# Designing a nanobody against galectin

Galectin target: MASRFVLVKADVHCSWSKAPPRYRVYVNDELFAERTWIWRDVYLEENLQITADVGDYVISFHLIKPHRAELRVENVRVDIGPGHIVNGSTLRITE

Starting nanobody, numbered sequentially along its chain: DVQLVESGGGLVQPGGSLRLSCAASGRDFSRYIMGWFRQAPGKAREFVVAIFEGVTARDAVSLEGRFTISRDNAKNTVYLQINSLRPEDTAVYYCASVLVEDGYYGPGEDDFDYWGQGTLVTVSS

The predicted pose of the binder on its target:
Amino acid sequence: MASRFVLVKADVHCSWSKAPPRYRVYVNDELFAERTWIWRDVYLEENLQITADVGDYVISFHLIKPHRAELRVENVRVDIGPGHIVNGSTLRITE
Amino acid sequence: DVQLVESGGGLVQPGGSLRLSCAASGRDFSRYIMGWFRQAPGKAREFVVAIFEGVTARDAVSLEGRFTISRDNAKNTVYLQINSLRPEDTAVYYCASVLVEDGYYGPGEDDFDYWGQGTLVTVSS
Repeated sequence: MASRFVLVKADVHCSWSKAPPRYRVYVNDELFAERTWIWRDVYLEENLQITADVGDYVISFHLIKPHRAELRVENVRVDIGPGHIVNGSTLRITE
Repeated sequence: DVQLVESGGGLVQPGGSLRLSCAASGRDFSRYIMGWFRQAPGKAREFVVAIFEGVTARDAVSLEGRFTISRDNAKNTVYLQINSLRPEDTAVYYCASVLVEDGYYGPGEDDFDYWGQGTLVTVSS
């Protein structure tokens, strides 16, 4: 079965008090990306370029060493490609 | 050193769309934040949108979603798609960049080190 390309977007917000934290993005428990929060005073949008077969894929975000930091992820959505989000965090690739 | 060259500006009608391009010279393109600013006549230059890796940074100008940034690291090029153009979008649009090191970055002019010459977008009223 051929792989499909899907662009998943999410809105990310982080509060922190000392230093910008790091976070990881997982697709079905496989490390997909690791980011440092390098930004101040802007609104941030993740763009996940996923190539995978038809199926369901859980997308999760994990804050590393969250010393008084909080990461909030909202509006997980498919922007391009044959899929949609179910239950807020699962990518369902349909064709 | 990095050199940035914008293109794609021109005269467009309200409601139309325009795609701007910025070609970057130099090494390690993927290690740079790439961004777009604009300056309307008689106004300060203002941040529109930027991108680094898989993350897009937006401010009030771009929060509505009319501005879409993308980058092609193989071509050392960043793009700005402007949809639903309005007369207030008339401005010189500048490509800007900064090398990501140990630090954090924001939407100010002082956060960016390299600048293109600008490309003029005029939206007829």

All structures and binding outcomes here are predictions from a computer model, and none has been measured.

## Round 1: Tyr104→Pro + Pro107→Leu

In the nanobody's CDR3, Tyr104 lies against target Pro20, Ile38 and Arg40, and Pro107 against target Asp41 and Val42. What happens when both change?

Computed binding goes down sharply from the starting design, our baseline. Pro104 touches target Trp16 and Arg40, while Leu107 shifts to target Trp39. Moving a rigid proline may reshape the loop.

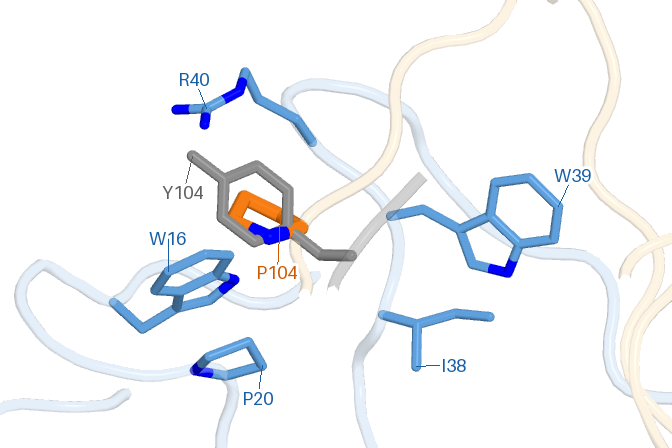
Tyr104→Pro beside target Trp16, Pro20, Ile38 and Arg40, with the old side chain gray, the new one orange and the target blue. Each close-up shows one of several predicted models, with close polar atoms joined by dashes; the text counts only contacts that most of the models share.

## Round 2: Tyr105→Leu

Tyr105 rests on target Ile38 and Trp39, and its backbone hydrogen-bonds to those of target Ile38 and Arg40. Can leucine do the same job?

The variant is a far poorer predicted binder, with no reliable placement on the target. The flat ring may be needed to seat that backbone.

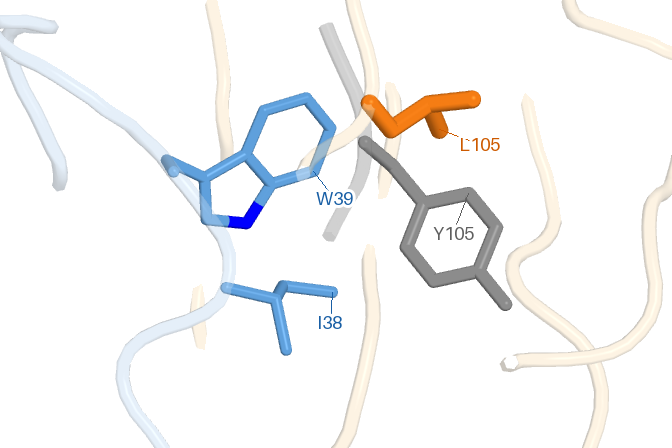
Tyr105→Leu beside target Ile38 and Trp39.

## Round 3: Arg58→Ser + Tyr105→Phe

Arg58 in CDR2 lies along target Tyr43, with their backbones hydrogen-bonded. What if it shortens while Tyr105, on target Ile38 and Trp39, loses its hydroxyl?

The pair is expected to reduce affinity greatly. The backbone bonds survive, but Ser58 loses the packing on target Tyr43, and Phe105 that on target Trp39. Either loss could be responsible.

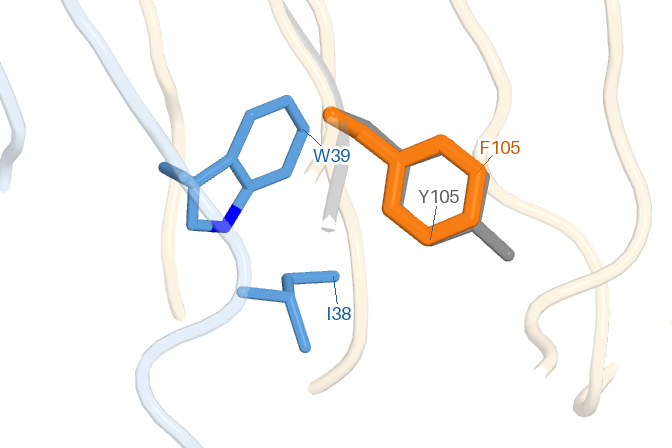
Tyr105→Phe beside target Ile38 and Trp39.

## Round 4: Ile33→Ser + Gly54→Ser

Ile33 in CDR1 touches target Ile38 and Trp39, while the backbone of Gly54 in CDR2 hydrogen-bonds to target Asn47. Does serine suit these sites?

Computed binding falls steeply, and the docking becomes uncertain. A small polar residue at 33 plausibly fits its greasy neighbors poorly, though neither substitution is isolated.

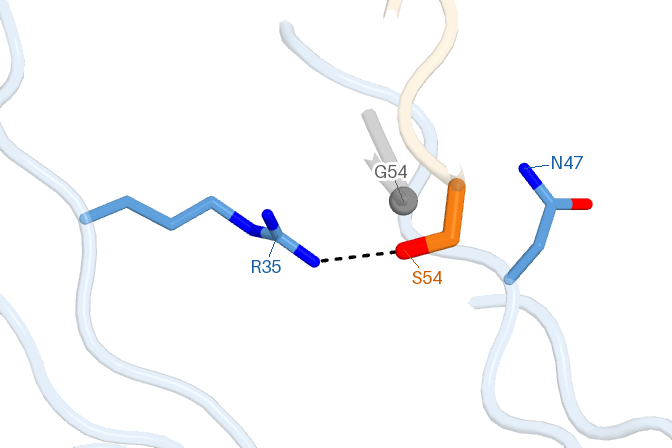
Gly54→Ser beside target Arg35 and Asn47.

## Round 5: Tyr104→Gly + Tyr105→Phe

Together these tyrosines cover target Pro20, Ile38, Trp39 and Arg40. Can one give up its side chain and the other its hydroxyl?

The variant is predicted to bind far more weakly and finds no dependable position. Glycine probably sacrifices packing and loosens the loop, although Phe105 may contribute.

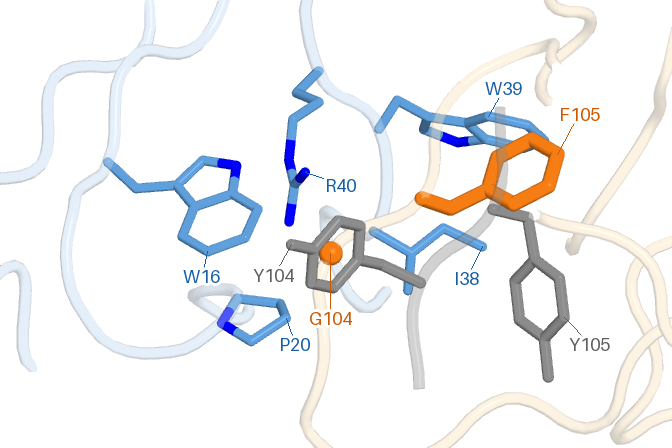
Tyr104→Gly + Tyr105→Phe beside target Trp16, Pro20, Ile38, Trp39 and Arg40.

## Round 6: Gly103→Trp

Gly103 in CDR3 only grazes target Ile38. What does a large ring do here?

It is predicted to destabilize the complex severely, leaving no convincing arrangement. The loop may lack room, or may need a backbone shape that glycine adopts easily.

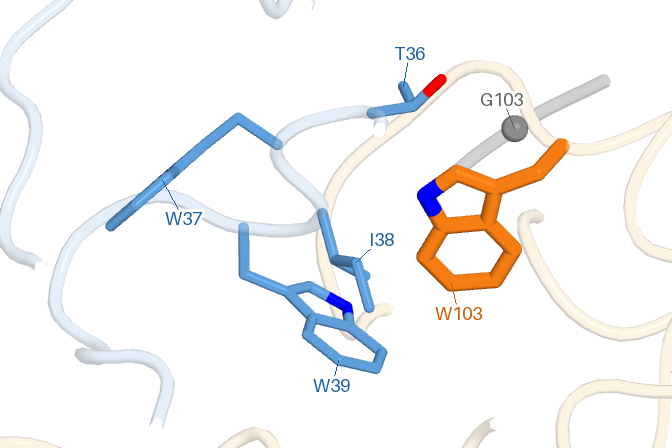
Gly103→Trp beside target Trp37, Ile38 and Trp39.

## Round 7: Tyr104→Lys

Tyr104 meets target Pro20, Ile38 and Arg40. How does a flexible, positive side chain compare?

Computed binding drops a long way. Lys104 packs only against target Trp16. Its charge is probably a poor match for a largely nonpolar patch bordered by the target's positive Arg40.

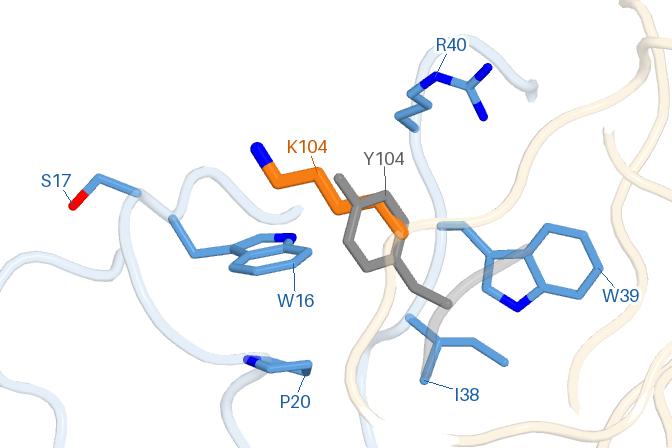
Tyr104→Lys beside target Trp16, Pro20, Ile38 and Arg40.

## Round 8: Ala50→Pro

Ala50, at the start of CDR2, touches target Trp39. Can proline take its place?

A large loss of affinity is expected, and the model cannot place the nanobody with confidence. Proline lacks a backbone NH and may distort the strand supporting CDR2.

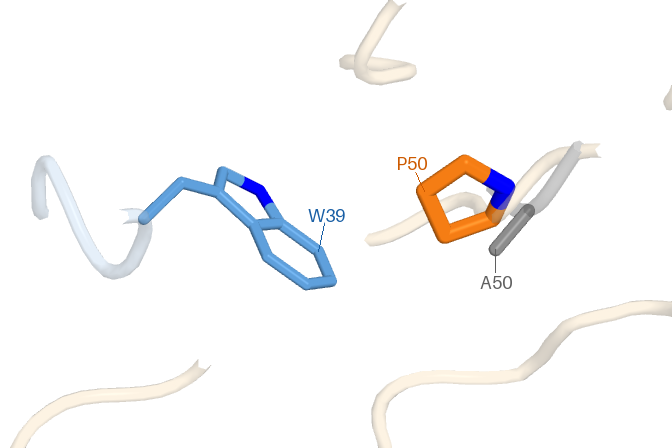
Ala50→Pro beside target Trp39.

## Round 9: Tyr104→Pro + Gly106→Ile

Tyr104 contacts target Pro20, Ile38 and Arg40, while Gly106 brushes target Trp39 and Arg40. What comes of stiffening both positions?

This is a much poorer predicted binder, with no clear binding mode. Either substitution could strain the backbone around the nanobody's Tyr105.

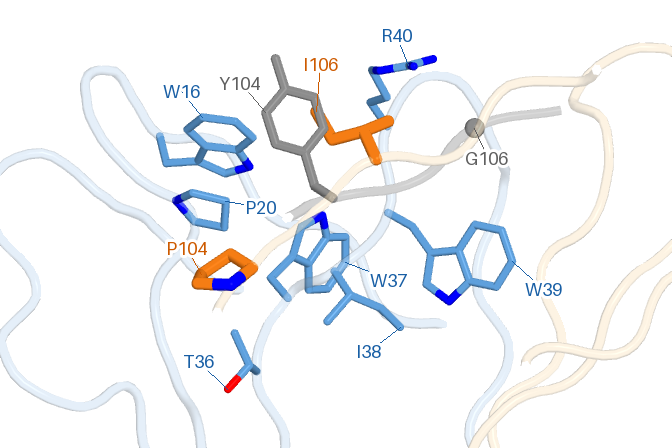
Tyr104→Pro + Gly106→Ile, overlaid on the earlier pose, beside target Pro20, Ile38, Trp39 and Arg40.

## Round 10: Tyr104→Ile

Tyr104 still sits on target Pro20, Ile38 and Arg40. How does a branched hydrocarbon fare?

Computed binding goes up, and this design becomes the baseline. Ile104 keeps those neighbors and adds target Trp16 and Trp39. It seems to nestle in better than tyrosine, offering nonpolar bulk without lysine's charge or the unusual backbones of glycine and proline.

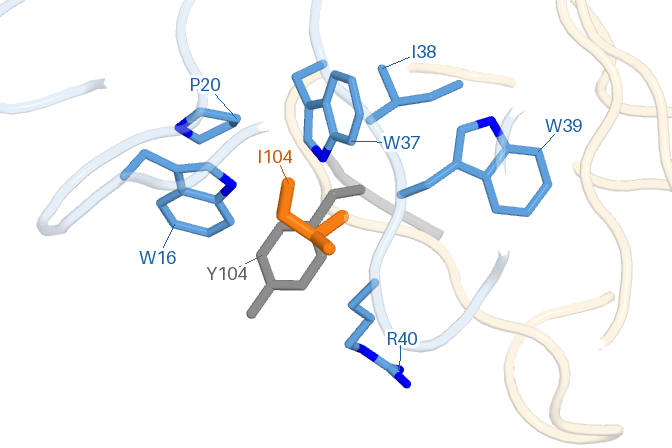
Tyr104→Ile beside target Trp16, Pro20, Ile38, Trp39 and Arg40.

## Round 11: Gly103→Met + Gly106→Asp

These CDR3 glycines make only glancing contact, Gly103 with target Ile38 and Gly106 with target Trp39 and Arg40. What do side chains bring?

The variant is predicted to bind much more weakly, and its placement is unreliable. Although aspartate could in principle pair with target Arg40, the loop may depend on one or both glycines for its shape.

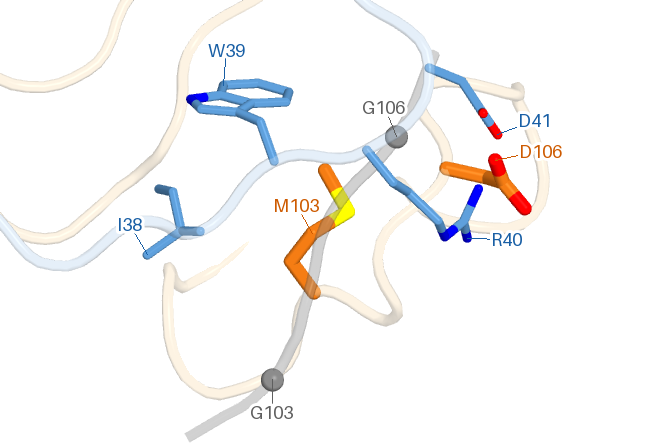
Gly103→Met + Gly106→Asp, overlaid on the earlier pose, beside target Ile38, Trp39, Arg40 and Asp41.

## Round 12: Gly54→Ser + Arg58→Ile

Gly54 bonds through its backbone to target Asn47, and Arg58 both bonds to and leans on target Tyr43. How does this CDR2 pair respond?

The substitutions are expected to enhance affinity, and both join the baseline. Ser54 adds a hydrogen bond to target Arg35, while Ile58 preserves the Tyr43 contacts. The nanobody's Phe52 gains target Trp39 as its Ala50 loses it. The new bond may help, though the credit cannot be divided. In hindsight, Ile33→Ser looks the likelier problem in round 4.

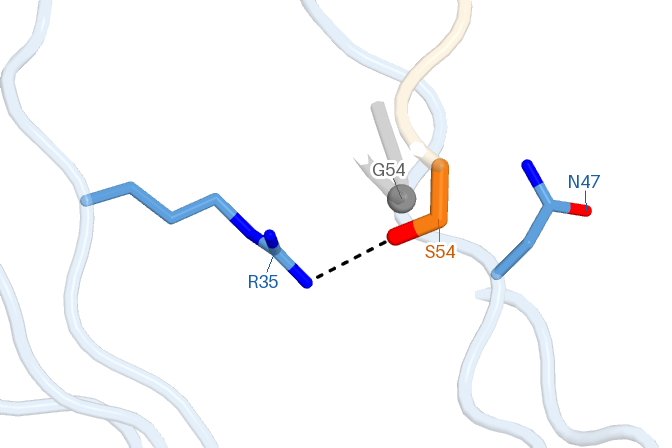
Gly54→Ser beside target Arg35 and Asn47.

## Round 13: Ile33→Phe + Tyr105→Leu

Ile33 now touches target Trp39, and Tyr105 holds target Ile38, Trp39 and Arg40. Can a ring at 33 stand in for the one at 105?

Computed binding goes down heavily. Phe33 reaches target Trp37 and Trp39, but Leu105 only packs on Trp39, losing the backbone bonds. Given round 2, leucine is the likelier cause.

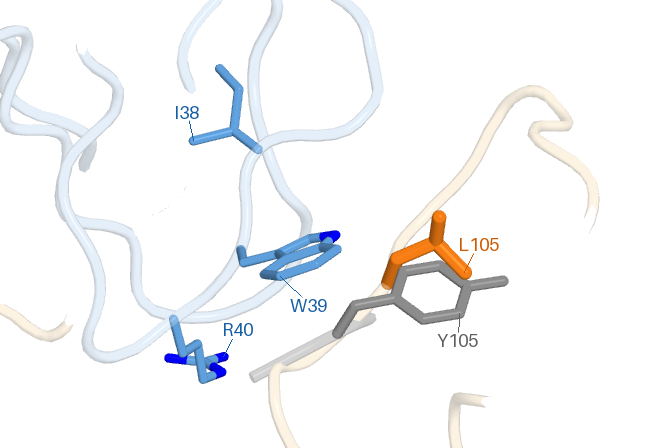
Tyr105→Leu beside target Ile38, Trp39 and Arg40.

## Round 14: Ile33→Val + Ile58→Trp

Ile33 meets target Trp39, while Ile58 packs and pairs backbones with target Tyr43. What if the first shrinks and the second grows?

The complex is predicted to be far less stable, and the nanobody docks differently. Val33 touches target Ile38, while Trp58 leaves target Tyr43 for Trp39, Leu44, Glu45 and Glu46. The bulky ring may pull CDR2 out of register, though valine could share the blame.

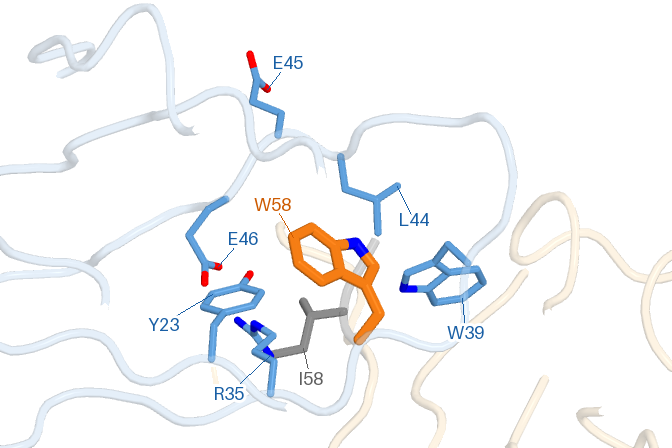
Ile58→Trp, with the old binder overlaid on the new pose, beside target Trp39, Leu44, Glu45 and Glu46.

## Round 15: Thr56→Val + Ile58→Lys

Thr56 in CDR2 pairs backbones with target Glu45, and Ile58 lies on target Tyr43. What follows from removing a hydroxyl and adding a charge?

The design is predicted to bind more tightly and becomes the baseline. Both backbone bonds persist, and Lys58 packs on target Tyr43 and Glu45, forming a salt bridge with the latter. That attraction may outweigh the nearby positive charge of target Arg77 and a lost bridge between nanobody Glu53 and target Arg35. Valine's share is unknown.

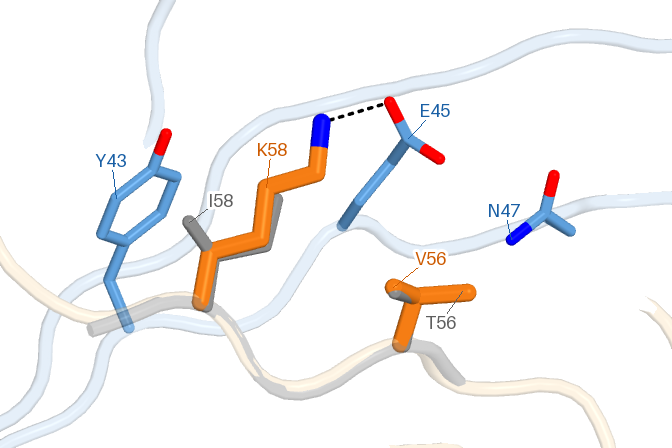
Thr56→Val + Ile58→Lys beside target Tyr43, Glu45 and Asn47.

## Round 16: Val100→Ala + Tyr105→Leu

Val100 in CDR3 touches target Ile38, as does Tyr105, which also holds target Trp39 and Arg40. What do smaller side chains do here?

They are expected to reduce affinity drastically. Ala100 has no lasting contact, and Leu105 moves to target Leu44 without its backbone bonds. Losing the tyrosine could explain this alone.

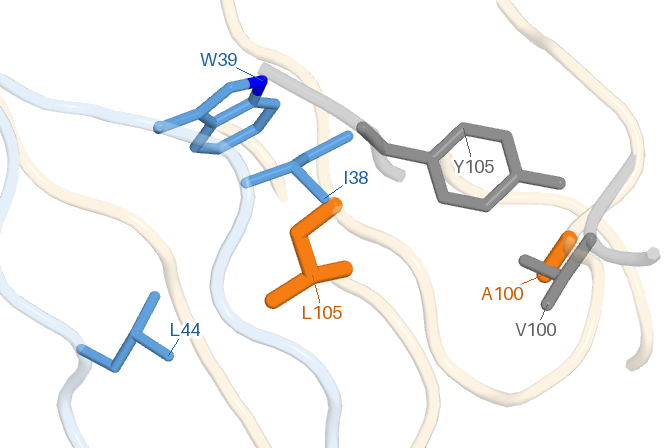
Val100→Ala + Tyr105→Leu, with the old binder overlaid on the new pose, beside target Ile38, Trp39 and Leu44.

## Round 17: Pro107→Leu

Pro107 sits against target Asp41 and Val42. How does leucine behave here on its own?

The result is a much poorer predicted binder. Leu107 keeps target Val42 but loses Asp41, and the nanobody's Val55, Ala57 and Ile104 also lose some packing. Proline probably holds CDR3 in a shape that helps seat the wider interface.

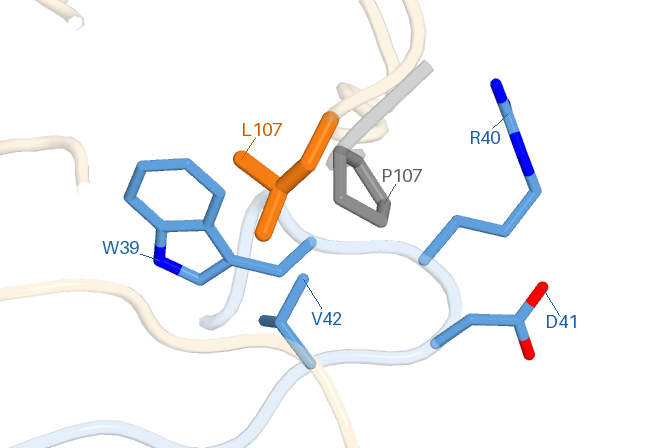
Pro107→Leu beside target Trp39, Arg40, Asp41 and Val42.

## What this target wants

The best design comes from round 15 and carries Gly54→Ser + Thr56→Val + Arg58→Lys + Tyr104→Ile. It is predicted to bind far more tightly than the start, with a confidently modelled interface.

Its sequence is: DVQLVESGGGLVQPGGSLRLSCAASGRDFSRYIMGWFRQAPGKAREFVVAIFESVVAKDAVSLEGRFTISRDNAKNTVYLQINSLRPEDTAVYYCASVLVEDGIYGPGEDDFDYWGQGTLVTVSS

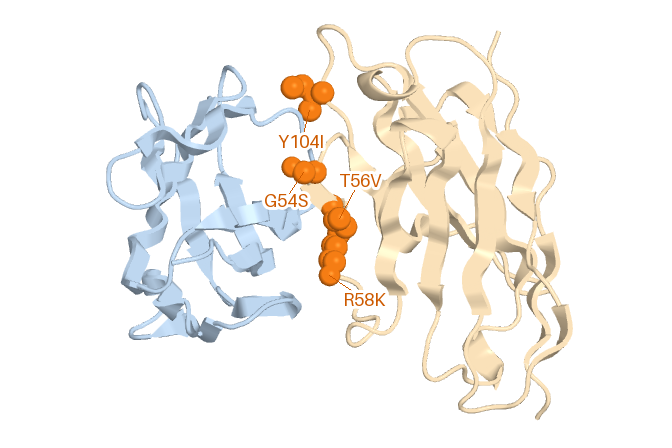
The final complex, with the target pale blue, the nanobody pale orange and the substituted side chains as orange spheres.

On the target's loop around Ile38, Trp39 and Arg40, the predictions favor close nonpolar packing from CDR3: a branched isoleucine at 104, tyrosine at 105 with its backbone bonds, and proline at 107. The nanobody's Ile33, Phe52, Ala57 and Val100 complete the hydrophobic cover, and its Asp111 forms a salt bridge with target Arg40.

Along the target's strand from Tyr43 to Asn47, they favor backbone hydrogen bonds from CDR2, with Val55 packing alongside. The preferred combination has a small polar serine at 54 near target Arg35, valine at 56, and a long positive lysine at 58 reaching target Glu45, though none was tested alone.

They disfavor lysine at 104, proline at 50, tryptophan at 103, and leucine at 105 or 107. On the weaker evidence of paired substitutions, they also argue against replacing Ile33 or Gly106, putting glycine or proline at 104, and placing tryptophan at 58.